The binder covers a lysine- and arginine-rich surface of large ribosomal subunit protein uL24 from Sulfurisphaera tokodaii, laying two helices across the target's strands, loops and helical segments. All structures and outcomes here come from prediction, with no assay behind them.

Target sequence: MVSHKPSKQRLLLYNLPKHQRHKLLTAKLSKELQQQYGIKRLAIRKGDTVKVMRGDKDVLNFEGKVVEVNRKTGRIAIEGLTRKKADGTPVYRWIHASKVIITKLDLSDAKRKEIIERKRKAREEYLKKKEQTTEAK

Starting binder: NEIIRMIRIIERIIRILDRILDRLDRMIHSDDVSFFEKEELDEISDYVDEIYQIFVKIRSILERMAQ

The predicted pose of the binder on its target:
């Protein structure tokens, strides 16, 4: 007899991890990387190289390595991109991930390569299905 | 100065494009958007990004002229 009583609920709670509501902070890849890997977006990691594509003139086109990622605010800190406070203390100019593109990936983690390949295959299959239905009249 | 006025107009256009891109990014990350719609929004975002970069280039030319 299958029961929705405590034993089944306890098994679900025990074996089913609560989904973390932490959304991955993604940025677009450069066109070169999009062509190379067949995907448009990827979660930013420390060690990636990014280029600022939108913002004030003093940050626009700045390219550098990501040194910190703040997932709560959706912002990143880029090596060398700082401003001075009134007292002269340098602080990072935090840039929202939507304002940058990834120009070089840190692929030292083999799992990241697997994620990229999985996303590439998923996107490829989606595009095939879209093509079959777009002009199916 | 006419060139300075043009720069101000171009900067306003750049800010509008930036707001459009911010909204597109929020939509792309929304749970309410299907996988198909997400791909379409990304395509629109790519075009708006291109337009943004063109206006940045126009601003650069105008700024050189204003020297």
């Amino acid at each position: 007899m299958v029961s929705h009583k405590p034993s089944k609920q306890r098994l679900l709670l025990y074996n089913l991890p609560k989904h973390q509501r932490h959304k991955l902070l993604t940025a677009k890849l450069s066109k070169e990387l999009q062509q190379q890997y067949g995907i448009k977006r990827l979660a930013i990691r420390k060690g990636d190289t990014v280029k600022v594509m939108r913002g004030d003139k003093d940050v626009l086109n700045f390219e550098g390595k990501v040194v910190e990622v703040n997932r709560k605010t959706g912002r990143i800190a880029i090596e060398g991109l700082t401003r001075k406070k009134a007292d002269g203390t340098p602080v990072y100019r935090w840039i929202h991930a939507s304002k940058v593109i990834i120009t070089k990936l840190d692929l030292s983690d083999a799992k990241r390569k697997e994620i990229i390949e999985r996303k590439r295959k998923a996107r490829e299959e989606y595009l095939k299905k879209k093509e079959q239905t777009t002009e199916a009249k | 100065n006419e060139i300075i006025r043009m720069i101000r107009i171009i900067e306003r256009i750049i800010r509008i494009l930036d707001r459009i891109l911010d909204r597109l990014d929020r939509m792309i990350h929304s749970d309410d958007v299907s996988f198909f719609e997400k791909e379409e929004l990304d395509e629109i975002s790519d075009y708006v990004d291109e337009i943004y970069q063109i206006f940045v280039k126009i601003r650069s030319i105008l700024e050189r002229m204003a020297q």

Mutations always refer to the binder, and the starting design is the first running best.

## Candidate 1

L21G/D25N/D42E leaves predicted affinity about the same and is not kept. G21 loses most of the packing on target R54. N25 gives up a salt bridge to target R41, while E42 preserves another. New contacts from binder H29 to target K23 and L24 may offset the losses.

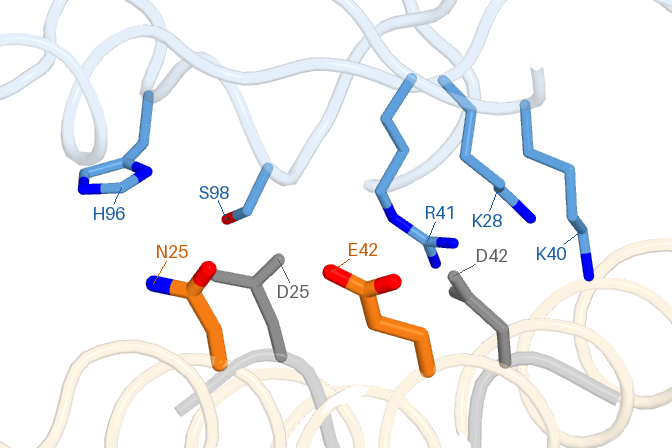
D42E and D25N near target K28, R41 and S98, with old side chains gray, new ones orange and target residues blue. These views use one predicted model apiece and draw its polar contacts as dashes; the text follows the consensus of the predictions, so the two can differ.

## Candidate 2

D18Y/D46Y/V56L is predicted to impair binding severely and is dropped. The tyrosines pack and hydrogen-bond, but cannot replace the salt bridges from D18 to target R54 and K99, or from D46 to target K28 and K40. L56 still rests on target L60. Lost charge pairing is the likely cost, though neither tyrosine is tested alone.

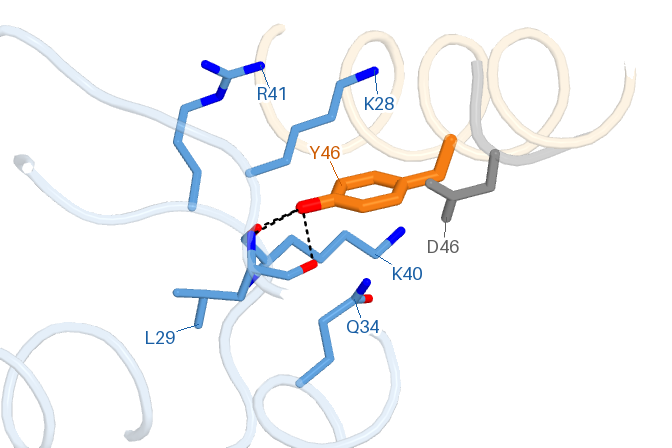
D46Y among target K28, L29, Q34 and K40.

## Candidate 3

F36E/E43D/S45D comes out slightly ahead in the prediction and becomes the running best. E36 still lies against target Y126, without the earlier backbone hydrogen bond. D43 gains salt bridges to target K40 and K130, and D45 to target K28 and R41. Together these may just outweigh the losses, which include binder D25's bridge to target R41.

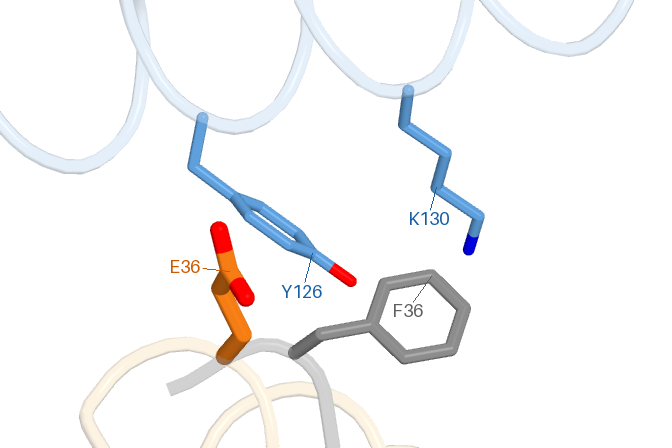
F36E beside target Y126 and K130.

## Candidate 4

I28E/H29F/V56I is a poorer predicted binder and is set aside. E28 and I56 keep their predecessors' packing partners, but F29 cannot make the histidine's hydrogen bonds to target T26. Binder D45 also parts from target K28. Either loss could contribute.

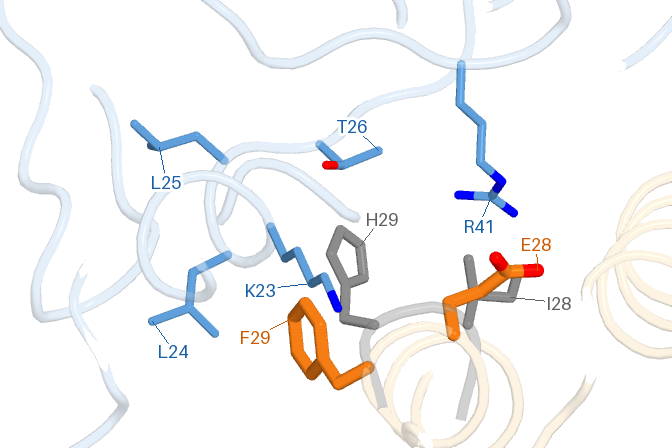
H29F and I28E near target K23, L24, T26 and R41.

## Candidate 5

F35L/E36Y/K38T/D46E is expected to hurt, so the running best stands. F35 sits against target A122, R123 and Y126, whereas L35 meets target K8 instead. E46 keeps a bridge to target K40 but trades K28 for K31. Y36 still reaches target Y126, and position 38 makes no lasting contact. The lost phenylalanine packing and the redirected acid are plausible causes.

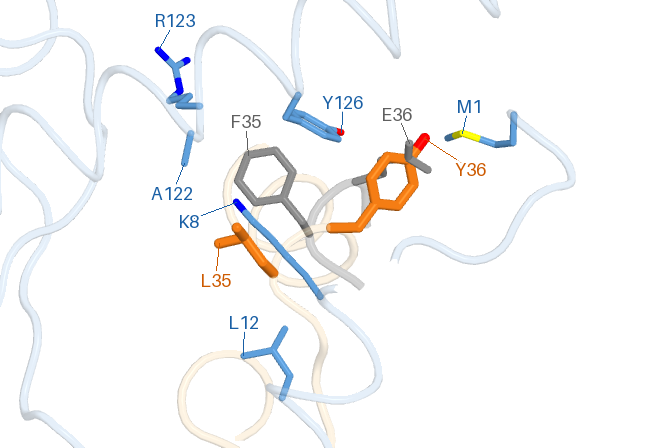
F35L and E36Y with target M1, K8, A122, R123 and Y126.

## Candidate 6

D42W/D43Q/D49W is predicted to improve binding and is carried forward. All three positions give up salt bridges, and the binder shifts. W42 lies against target T26 and R41, W49 spreads over target K28, M53, R54 and I101, and Q43 only grazes target K130. Burying broad aromatic rings may repay the lost charge pairs.

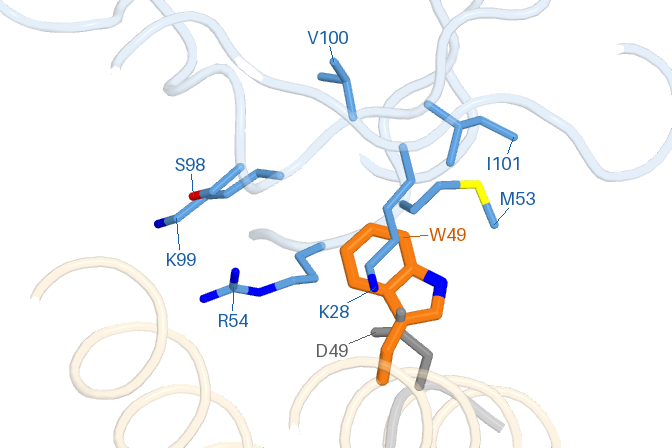
D49W beside target K28, M53, R54 and I101.

## Candidate 7

E36D/Q43E/D45S/K57V makes little difference to predicted affinity and is not adopted. D36 and E43 form salt bridges with target K129 and K130 respectively, while S45 loses the one to target K28. Position 57 stays off the interface. Gains and losses appear to cancel.

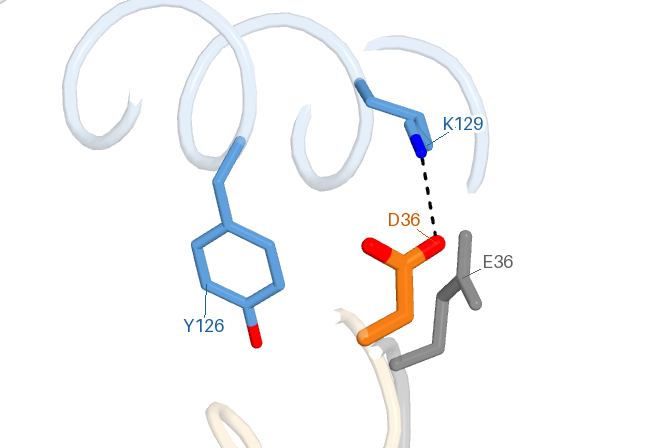
E36D near target Y126 and K129.

## Candidate 8

With W42E/Q43E/W49D, predicted affinity is lower, and candidate 6 remains the running best. The binder shifts as E42 pairs with target R41 and D49 with target K28, while E43 hardly engages. The restored salt bridges apparently fail to cover the loss of tryptophan packing and of binder H29's contacts with target K23 and L24.

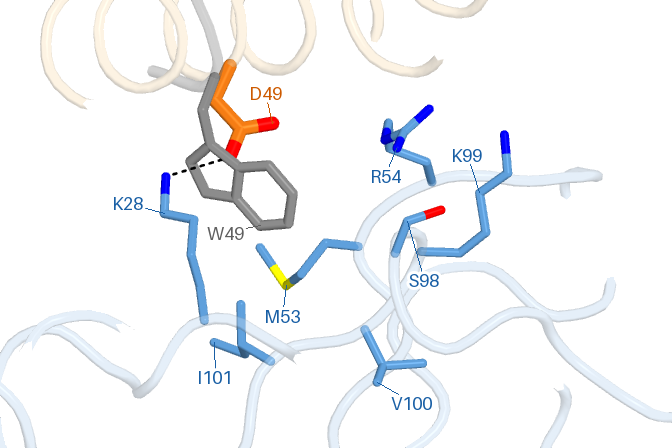
W49D with target K28, M53, R54 and I101.

## Candidate 9

H29K/W42D/D45S/W49D is a slightly better predicted binder and takes over as the running best. K29 hydrogen-bonds to the backbone of target L24 and T26, where histidine bonds to that of K23, although its charge sits near target R41. The binder moves again, and D42, S45 and D49 recover their starting interactions. Candidate 8 also carries W49D, so the differing outcomes probably arise among positions 29, 42, 43 and 45.

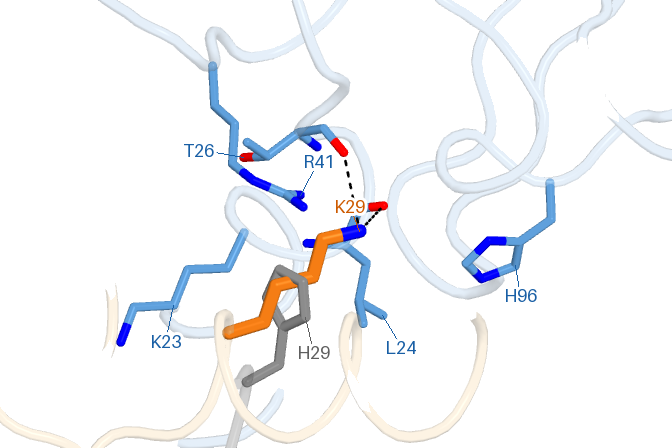
H29K near target K23, L24, T26 and R41.

## Candidate 10

D18Q/D25Y/Q43D falls far behind in the prediction and is discarded. The binder cannot be placed reliably, so its new contacts cannot explain the result. Removing the charges that link D18 to target R54 and K99, and D25 to target R41, may be responsible, as may the tyrosine's bulk.

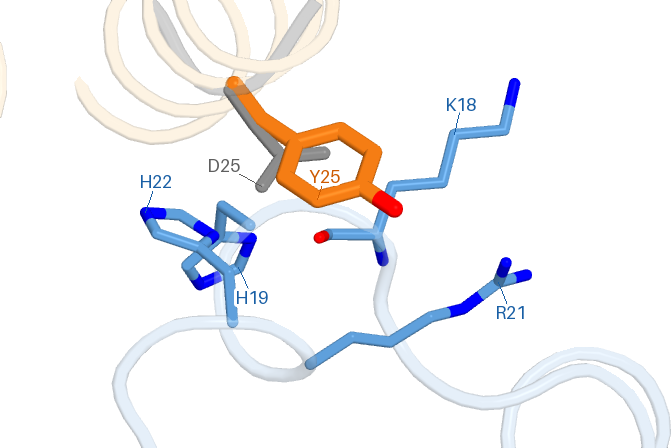
D25Y, with the old binder overlaid on the new pose, near target K18, H19, R21 and H22.

## Candidate 11

K29I/F35Y/D42E comes out level in the prediction and is not retained. I29 exchanges lysine's hydrogen bonds for added packing against target L16. Y35 stays on target R123 and Y126, and E42 still pairs with target R41. These two conservative mutations seem to preserve the useful chemistry.

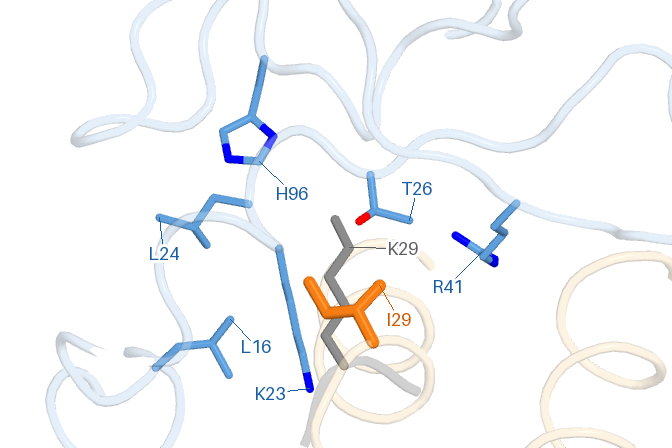
K29I beside target L16, K23 and T26.

## Candidate 12

Predicted affinity is essentially unchanged by L21A/D25N/K29I, and the running best holds. A21 still touches target R54, N25 replaces the salt bridge to target R41 with a hydrogen bond, and I29 nestles against target L16, K23, L24 and T26. As in candidate 1, neither leucine at 21 nor a charge at 25 looks essential.

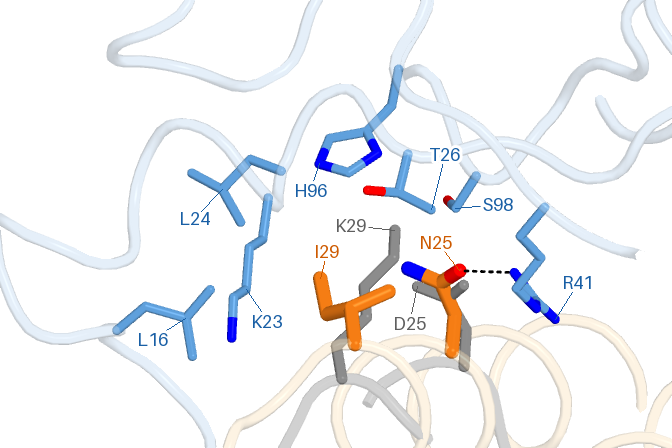
K29I and D25N among target L16, K23, T26, R41 and S98.

## Candidate 13

K29M/D42E/Q43E is predicted to impair binding and is left behind. M29 leans on target T26 and R41 but lacks lysine's hydrogen bonds to target L24 and T26. Contacts at 42 and 43 are unchanged, while binder D25 leaves target S98. Isoleucine loses the same hydrogen bonds without evident cost, so the contacts do not fully explain this result.

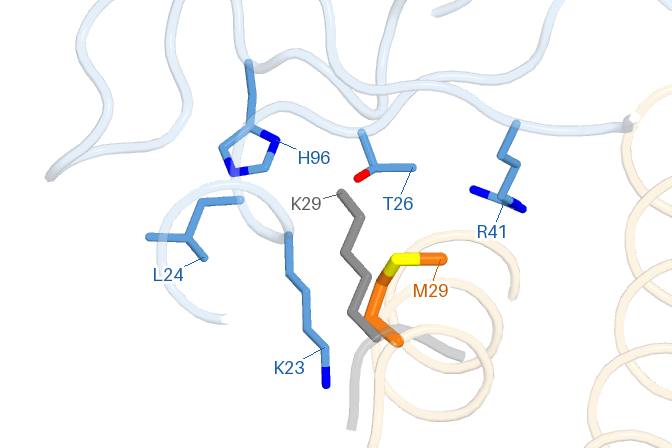
K29M near target K23, L24, T26 and R41.

## Candidate 14

D42E/Q43E/D49S is expected neither to help nor to hurt, and is not kept. E42 maintains the bridge to target R41, E43 has no stable partner, and S49 gives up the bridge to target K28. Sharing D42E/Q43E with candidate 13, it casts suspicion on K29M there, though D49S clouds the comparison.

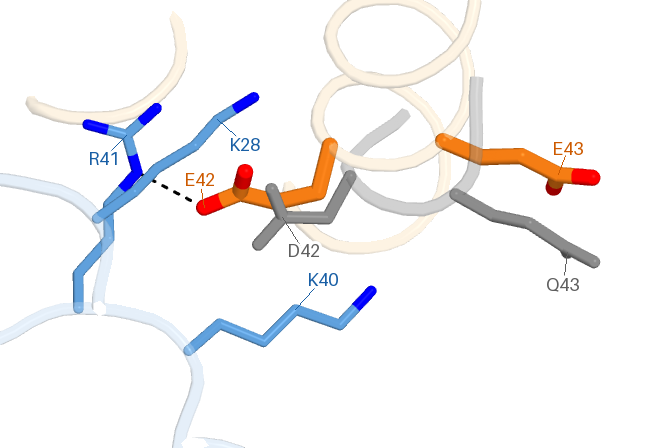
D42E and Q43E beside target K28, K40 and R41.

## The resulting design

Candidate 9 is the best overall: NEIIRMIRIIERIIRILDRILDRLDRMIKSDDVSFEEKEELDQISDYVDEIYQIFVKIRSILERMAQ

After the reversions at 42, 45 and 49, it differs from the start only by H29K/F36E/E43Q, yet its predicted affinity is far higher. No candidate isolates any one of these mutations.

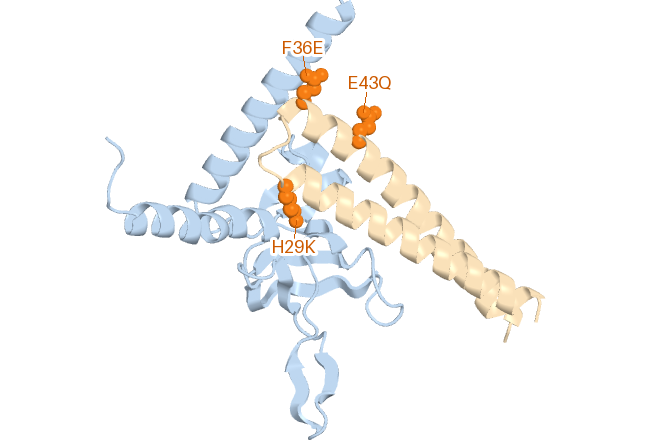
The final complex, with the target pale blue, the binder pale orange and side chains that differ from the start as orange spheres.

## What the target wants

The predictions favor an acidic binder face matched to the target's basic side chains. Binder D18 and D22 pair with target R54 and K99, and binder D46 with target K28, K31 and K40. Aspartate or glutamate at 42 serves target R41. An aromatic ring at 35 suits the target helix around R123 and Y126, and lysine or isoleucine at 29 fits beside target K23 and T26.

Other positions look more forgiving, with small residues tolerated at 21, asparagine at 25 and serine at 49. Tryptophans at 42 and 49 offer an alternative built on packing, in a shifted pose.

With the caveat that mutations come in groups, the predictions disfavor phenylalanine or methionine at 29, leucine at 35, tyrosine at 25 and replacements of D46. Above all they favor keeping binder D18, which is missing from both candidates with the largest predicted losses.